The target is a Cro/CI family transcriptional regulator from Bacillota, or possibly one domain of it.

Target sequence: MYQRIRDLREDNDFTQKFVAEKLSFSSTNYAKIERGEVVLTAEILIKLSALYNVSTDYILGLSDCSQRIKQKIK

Starting antibody Fv: VH: QVQLQESGPGLVAPSQSLSITCTVSGFSLDDYRLNWVRQPPGKGLEWLGMIFGDVFEDYNSALKSRLSISKDNSKSQVFLKMNSLHTDDTARYYCARQEGYAMDYWGQGTTVTVSS VL: DIVLTQSPASLSASVGETVTITCRASGNMRNYVAWYQQKQGKSPQLLVYYASNLADGVPSRFSGSGSGTQYSLKINSLQPDDFGSYYCQHGFVDPTFGGGTKLEIK

Computed backbone of the complex, before any changes:
Amino acid sequence: MYQRIRDLREDNDFTQKFVAEKLSFSSTNYAKIERGEVVLTAEILIKLSALYNVSTDYILGLSDCSQRIKQKIK
Amino acid sequence: QVQLQESGPGLVAPSQSLSITCTVSGFSLDDYRLNWVRQPPGKGLEWLGMIFGDVFEDYNSALKSRLSISKDNSKSQVFLKMNSLHTDDTARYYCARQEGYAMDYWGQGTTVTVSS
Amino acid sequence: DIVLTQSPASLSASVGETVTITCRASGNMRNYVAWYQQKQGKSPQLLVYYASNLADGVPSRFSGSGSGTQYSLKINSLQPDDFGSYYCQHGFVDPTFGGGTKLEIK
């Protein structure tokens, strides 16, 4: 279970419905993601990272650094 | 150096559609939210919407039915489209880069006048 | 859906004075507050982000503060270049702007 997924939502006072709507999930499916009842896919992780503007490592609990890694300017 | 520049039609008739282009340089569109903000003459700032990567778009709920935002990474461009124009849509239109939770770089803006 | 009320709507002050502009919200803003300066005929420019951090190149006479539902921008020792309009902004998913404060020379 990835506790930071729930923490990010609650810390911003978002409902599960609000987050589900922003990410194009059903409220039921989003609730399962928070409870760890479905596999956390790369797609789900990327969407959460984009919504909250935090690194994927932060969401996974692998780092306390929330800053996203930026692409090199081409 | 980070730069943003808007280009638009200037004058548009009511009921028609508006298309504005934001051309950016100095950063990747995949790394930053790109916002659209407008300012009617003599009035304040109104957020219209934003795009972030291929994953996330969001719009002002009052205007959502008339707006779409898209991008072309190969041209470093973000596009705003607004349908069914009214004279109240007369404003200066800005694009702005969002770093974290604030808009740190803004374009110069482009004025759009909706008039017969 | 936080509503922002910015006060005052307009303010006259002299060079050298200190002024404070306030942004109030209908709910907790969680320090997701930014302040912008807009000079006549120009684009907005970021002054303060995350409530109290000065953007690069912004003079130290500007400062942001606050918590919860009320945040302020303070300008010490006003300079001629400081006259213009000021806006607060809240949020990062659905950002909203305050109504603005026009700061005029007395």

The site takes in helical residues D11, N12, F18, K22, L23, I46, K47 and S49 to Y52, along with loop residues D13, F14, N53, R68 to Q71 and I73. Binder residues are always marked VH or VL, and unmarked residues belong to the target. Numbering runs sequentially along each chain and follows no antibody scheme.

All structures and outcomes here come from a prediction model, with no binding measured. Each round mutates the reference, which is the best design so far.

## Round 1

VH F56->E replaces a ring lying against K22 and L51, and VL F92->M replaces one against N12 and Y52. In summary, the prediction is a large setback. The variant cannot be placed reliably on the target. Losing two aromatic surfaces, and putting a charge beside hydrophobic L51, may be responsible.

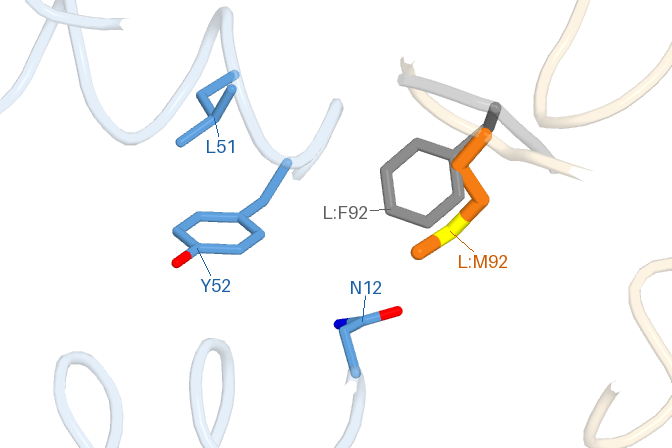
VL F92->M laid onto the earlier pose near N12, L51 and Y52, with the old side chain gray, the new one orange and target residues blue. Each close-up shows one of several predicted models, with close polar atoms joined by dashes; the discussion ignores those that don't recur across predictions.

## Round 2

VH S28->D changes a hydrogen-bond partner of Q71. With it come VH D30->I, at a residue grazing R68 and Q71, and VH Y101->S, at one grazing Y52. Incorporating the three is predicted to reduce affinity. No dependable binding mode emerges, so the contacts cannot explain the loss.

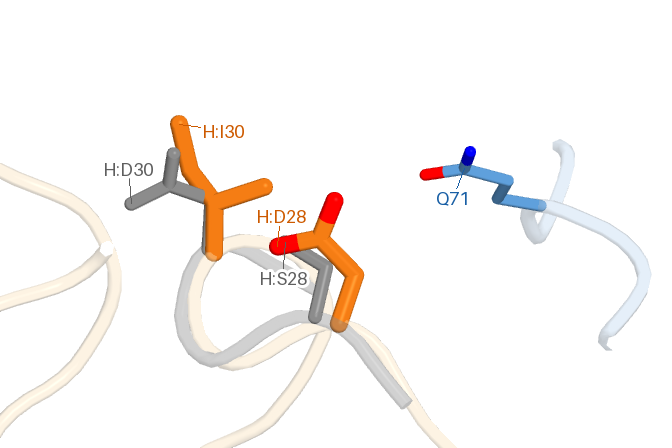
VH S28->D and VH D30->I beside Q71.

## Round 3

The mutations are VH F27->Y, VH Y32->E and VH R33->M. The old residues respectively skim I73, rest on K70 and hydrogen-bond to the backbone of A50 and L51. Against the target, the variant is predicted to do worse than the reference. Its placement is uncertain, but methionine cannot donate arginine's hydrogen bonds, which may contribute.

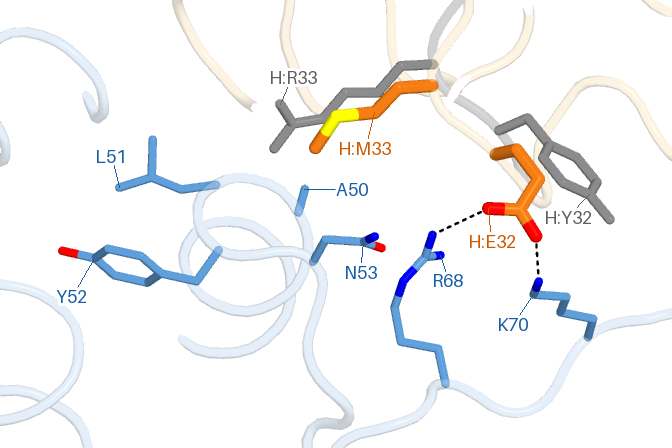
VH R33->M and VH Y32->E with A50 to N53, R68 and K70.

## Round 4

VH S28->Y and VH R33->Y replace hydrogen-bond partners of Q71 and of the A50 and L51 backbone, respectively. VH E57->T alters a residue with no lasting contact. The computed result is an improvement, and this becomes the reference.

VH Y28 lies along Q71, K72 and I73, while VH Y33 keeps the bond to A50 and packs against A50 and N53. VH F56 leaves K22 and takes over from VH V55 at A50. The tyrosines probably help by adding packing surface, though no mutation is isolated.

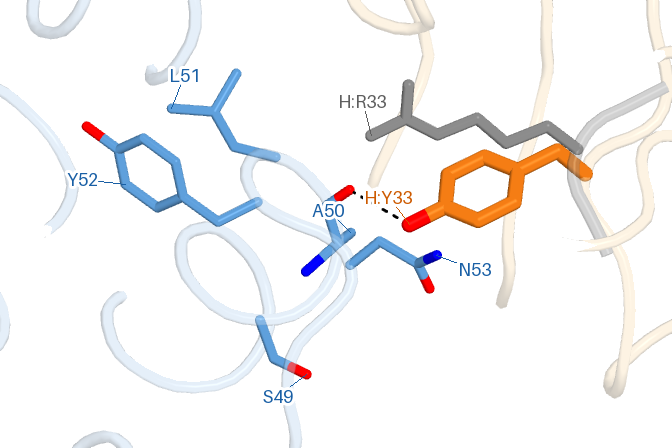
VH R33->Y beside the stretch from S49 to N53.

## Round 5

VH Y33->R removes the ring at A50 and N53, and VL D94->V removes a salt bridge to K22. Incorporating both is expected to lower affinity. The arginine bonds to the L51 backbone, the valine only brushes F18 and K22, and packing elsewhere on I73, N53 and F18 is lost. Either the missing ring or the missing charge could account for this.

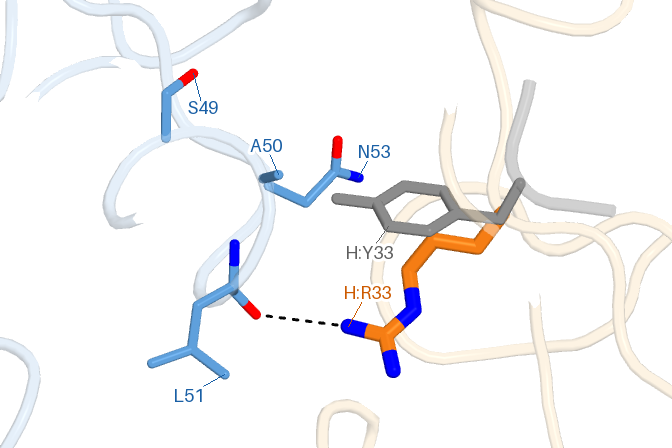
VH Y33->R with S49, A50, L51 and N53.

## Round 6

VL R30->K changes a residue that pairs with D13, touches D11 and bonds to its backbone. VL D94->I replaces an acid paired with K22. The variant performs worse than the reference in the model, with no trustworthy pose. Isoleucine cannot form a salt bridge, and lysine may not reproduce arginine's spread of hydrogen bonds.

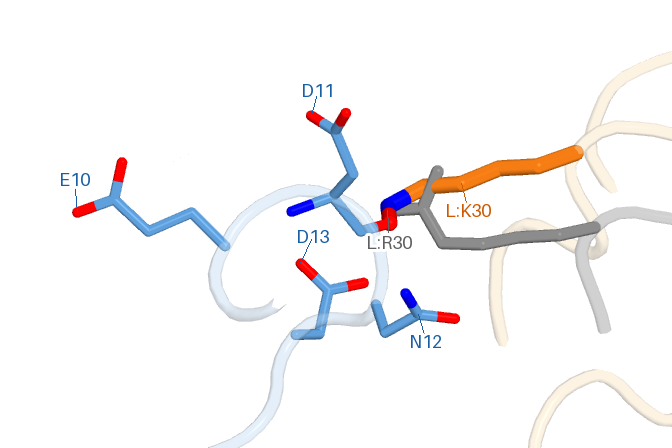
VL R30->K with E10, D11, N12 and D13.

## Round 7

VH D31->L replaces a residue that touches K70 and Q71 and bonds to the Q71 backbone. VH D58->A removes a salt bridge to K22, and VH Y59->N changes a residue that hardly reaches that lysine. Overall, this is a major predicted setback. The pose is unresolved, but removing two acids from beside target lysines plausibly weakens electrostatic attraction.

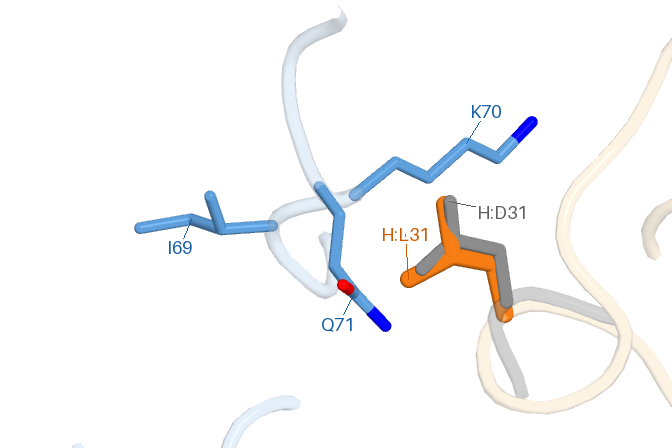
VH D31->L laid onto the earlier pose, near I69, K70 and Q71.

## Round 8

VH D31->Y and VH Y32->W enlarge the residues facing K70 and Q71, while VL Y32->H alters a faint contact with N12. Together they are predicted to reduce affinity. VH Y31 bonds to Q71 but leaves K70, which VH W32 still touches. VL F92 trades Y52 for N53, VL V93 loses F14 and VH Y101 loses N53. The bulkier rings may disturb the fit across the site.

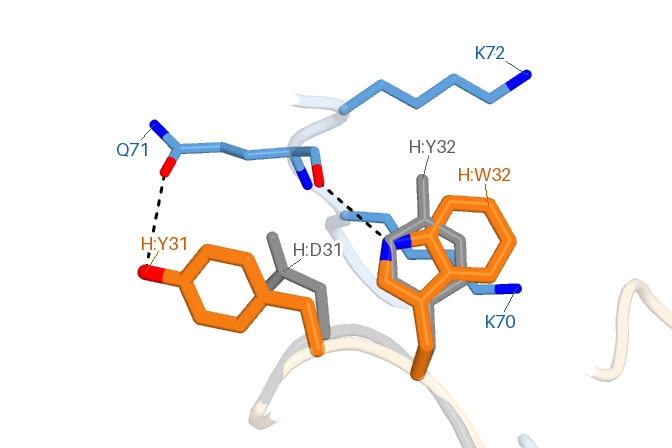
VH D31->Y and VH Y32->W with K70, Q71 and K72.

## Round 9

VH Y28->W changes the ring along Q71 to I73, VH F56->Y the ring on A50 and L51, and VL D94->E an acid paired with K22. The variant is modelled as on par with the reference, which stays. VH W28 touches Q71 and bonds to the K72 backbone, and the other two keep their contacts. Preserving aromatic character and charge seems to be tolerated here.

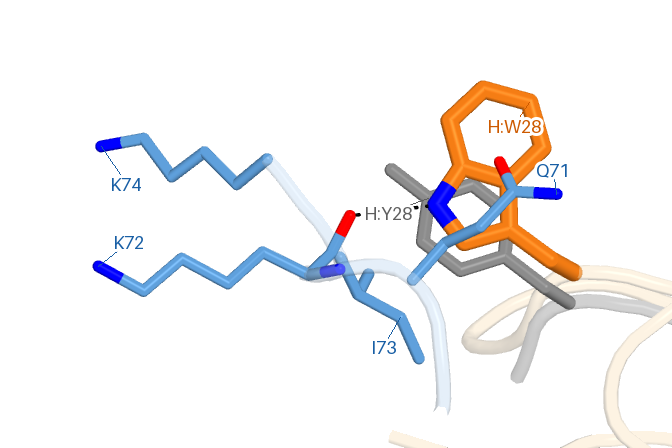
VH Y28->W beside Q71, K72, I73 and K74.

## Round 10

VH Y32->I replaces the ring resting on K70, and VL P95->Q changes a residue without persistent target contact. The prediction is an improvement, and both are carried into the new reference.

Neither new side chain holds a contact, and VH D31 lets go of K70 and Q71. These contacts do not explain the gain. Replacing proline might let the VL loop settle differently, but that is conjecture.

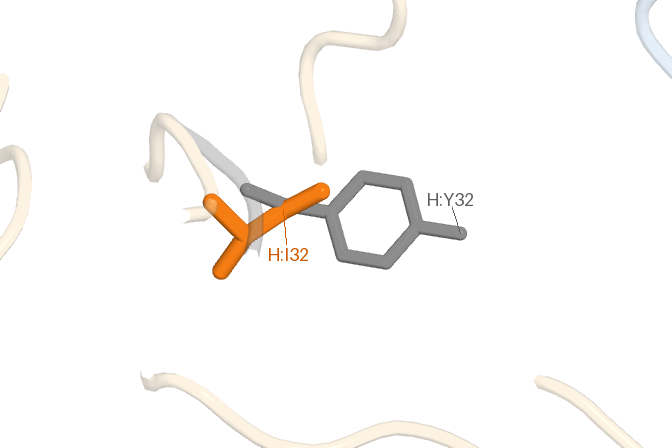
VH Y32->I, with the old binder laid onto the new pose and no target residue near enough to draw.

## Round 11

VH D58->T replaces a salt-bridge partner of K22, and VL Y32->E changes a residue now clear of the target. Incorporating the pair is expected to weaken binding. Threonine hydrogen-bonds to K22, and glutamate just reaches N12. The binder shifts, gaining a salt bridge from VH E99 to K70 but losing the hold of VH G100 and VH Y101 on N53. A neutral hydrogen bond may be a poor substitute for the charge pair at K22.

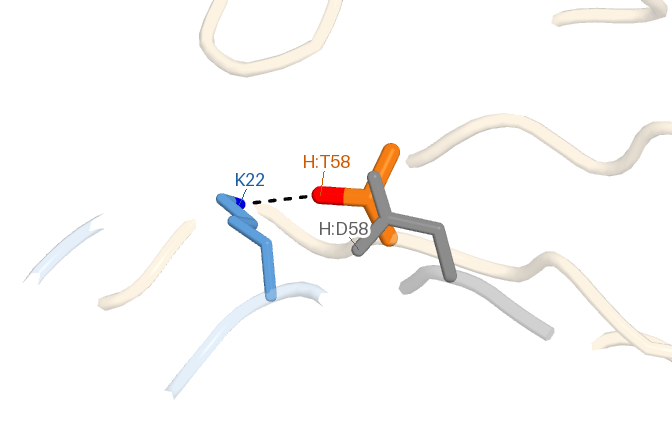
VH D58->T beside K22.

## Round 12

VH Y101->R replaces a ring that now packs against N53 and bonds to its backbone. VL Y50->W and VL D56->G alter residues with no stable contacts. Against the target, the variant is predicted to fare far worse than the reference.

The arginine bonds to N12 instead, and both VL positions stay out of contact. In the shifted pose, VH D31 regains K70 and Q71, but VH G100 loses N53 and VL F92 loses N12. Giving up N53 is a plausible cause.

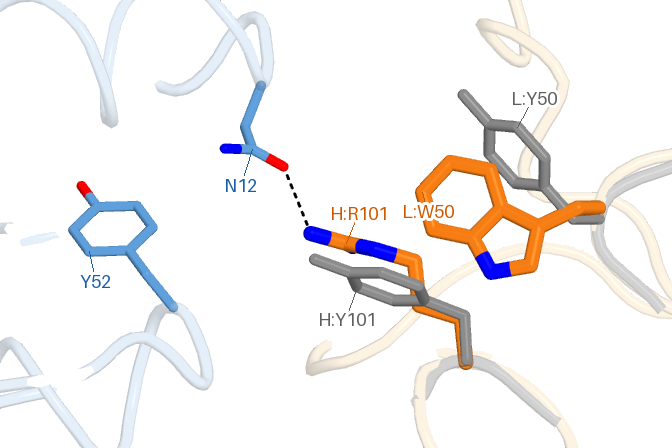
VH Y101->R and VL Y50->W with N12 and Y52, the old binder laid onto the new pose.

## Round 13

VH Y33->W enlarges the ring at A50 and N53, VH V55->W the side chain on I46 and K47, and VH D58->E an acid at K22. The computed verdict is a setback. VH W33 keeps the A50 bond but trades N53 for L51, VH W55 spans K22 and K47, and VH E58 keeps the salt bridge while reaching F18. The binder moves, and VH G100 and VH Y101 leave N53, suggesting that the combined bulk displaces it.

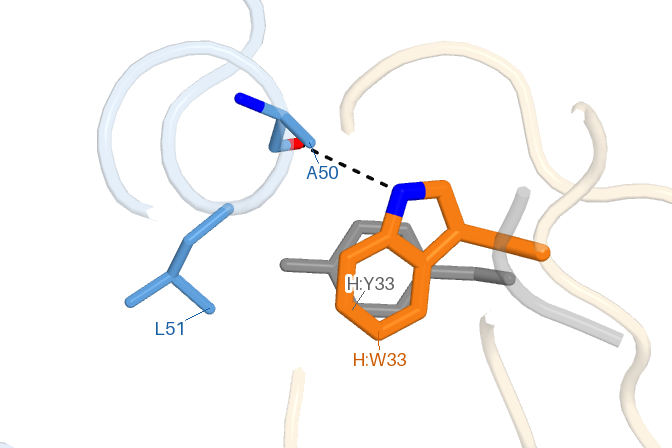
VH Y33->W near A50 and L51, the old binder laid onto the new pose.

## Round 14

VH Y33->R again replaces the ring at A50 and N53. It comes with VH F52->Y, at a ring against A50 and R68, and VL Y32->N, at a residue without steady contact. These mutations are predicted to cut affinity sharply, and no reliable pose results. As in round 5, the arginine is a suspect, though it is not tested alone.

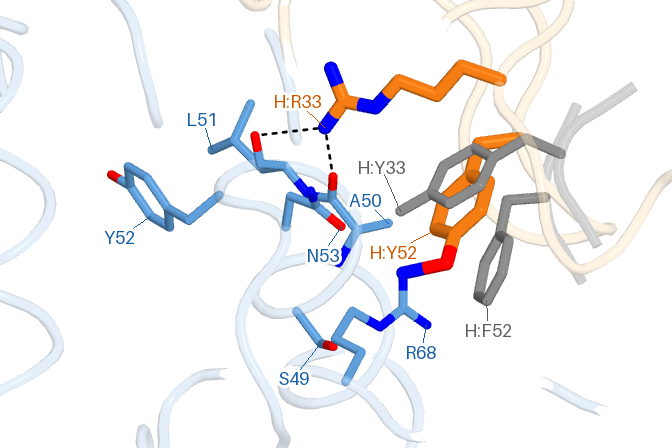
VH Y33->R and VH F52->Y with S49 to N53 and R68.

## Round 15

VL F92->V shrinks a side chain that now touches N12, F14 and Y52, and VH Y105->N alters one off the interface. The modelled variant does far worse than the reference. Valine keeps N12 and F14 but misses Y52, while VL V93 loses F14 and VH G100 loses N53. Renewed contacts at Q71 and K22 do not compensate. Valine may be too short to fill this aromatic patch.

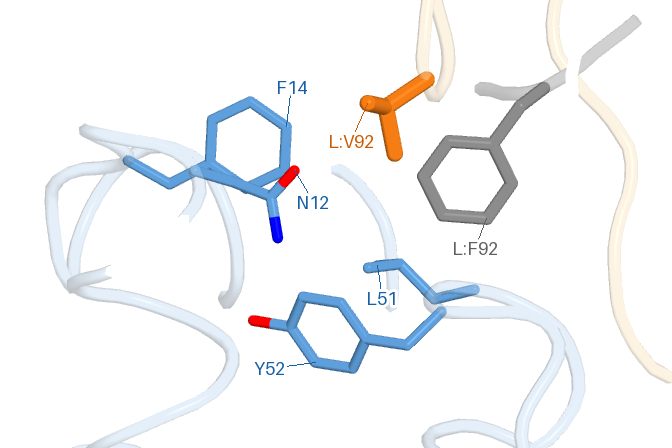
VL F92->V with N12, F14, L51 and Y52.

## Round 16

VL F92->Q replaces the same ring on N12, F14 and Y52, and VL D94->S replaces the acid touching F18 and paired with K22. In sum, a large setback is predicted. Glutamine retains only Y52, bonding to its backbone. Serine holds no contact, and VL V93 loses F18. The loop probably suffers from losing hydrophobic packing and a salt bridge together.

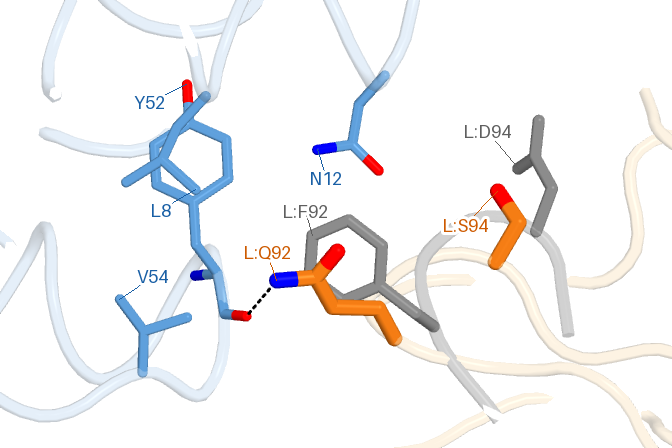
VL F92->Q and VL D94->S with L8, N12, Y52 and V54, the old binder laid onto the new pose.

## Round 17

VH Y28->H, VH I32->Y and VL V33->L all change residues that lack stable target contacts in the current reference. Incorporating them is predicted to boost affinity, and the variant becomes the reference.

VH H28 rests against Q71 and I73, VH Y32 returns to K70, and VH D31 recovers K70 and Q71. VL L33 stays off the target. Re-engaging this target loop likely helps, although the gain on removing VH Y32 in round 10 cautions against crediting the tyrosine alone.

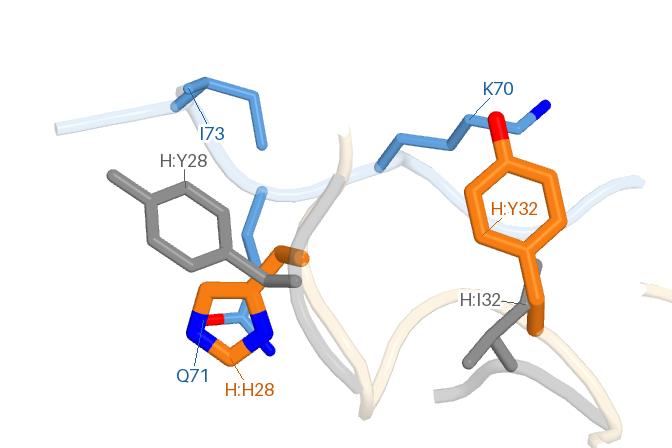
VH Y28->H and VH I32->Y with K70, Q71 and I73, the old binder laid onto the new pose.

## Round 18

VH Y32->E replaces the ring on K70, VH F56->S replaces the ring on A50 and L51, and VL V93->I enlarges a residue among F14, F18 and L51. The variant is predicted to perform far worse than the reference. With no dependable pose, lost aromatic packing and crowding by isoleucine are only possible explanations.

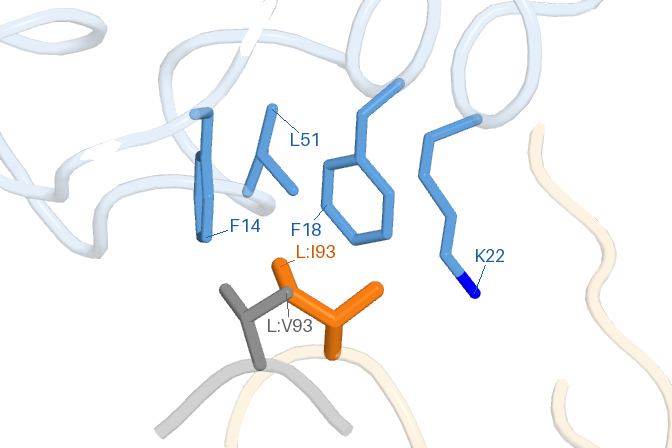
VL V93->I with F14, F18, K22 and L51.

## The resulting design

The best design is that of round 17, carrying VH S28->H, VH R33->Y, VH E57->T, VL V33->L and VL P95->Q. It is predicted to be far better than the start, with moderate confidence in its interface.

Final sequence: VH: QVQLQESGPGLVAPSQSLSITCTVSGFHLDDYYLNWVRQPPGKGLEWLGMIFGDVFTDYNSALKSRLSISKDNSKSQVFLKMNSLHTDDTARYYCARQEGYAMDYWGQGTTVTVSS VL: DIVLTQSPASLSASVGETVTITCRASGNMRNYLAWYQQKQGKSPQLLVYYASNLADGVPSRFSGSGSGTQYSLKINSLQPDDFGSYYCQHGFVDQTFGGGTKLEIK

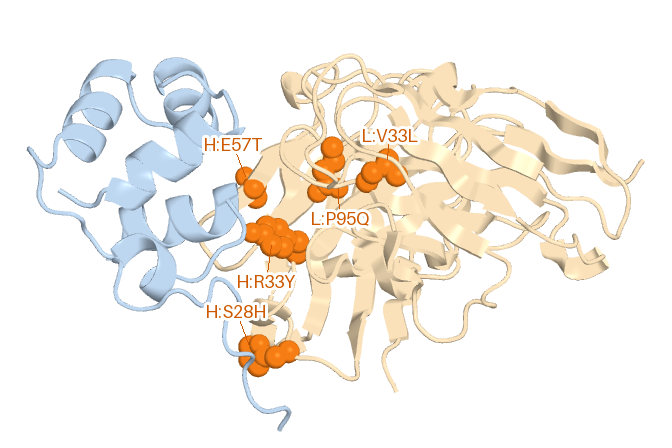
The final complex, with the target pale blue, the binder pale orange and side chains that differ from the start as orange spheres.

## What the target wants

Because mutations always come in groups, preferences at single positions are inferences. The predictions favor a hydrophobic center, with aromatic VH F52 and VH F56 around A50, and VL F92 and compact VL V93 over the patch formed by F14, F18, L51 and Y52. VH Y33 offers both packing and a hydrogen bond to the A50 backbone, while VH G100 and VH Y101 hold N53.

Around that center, they favor complementary charges: acids at VH 58 and VL 94 for K22, VH D31 and VH E99 near K70, and VL R30 for D13. A ring at VH 28 suits the loop around Q71, while the evidence at VH 32 is mixed.

The predictions argue against neutralizing the acids at K22, removing the rings at VH 56, VH 101 or VL 92, returning VH 33 to arginine, or adding several bulky side chains that may push the binder off N53.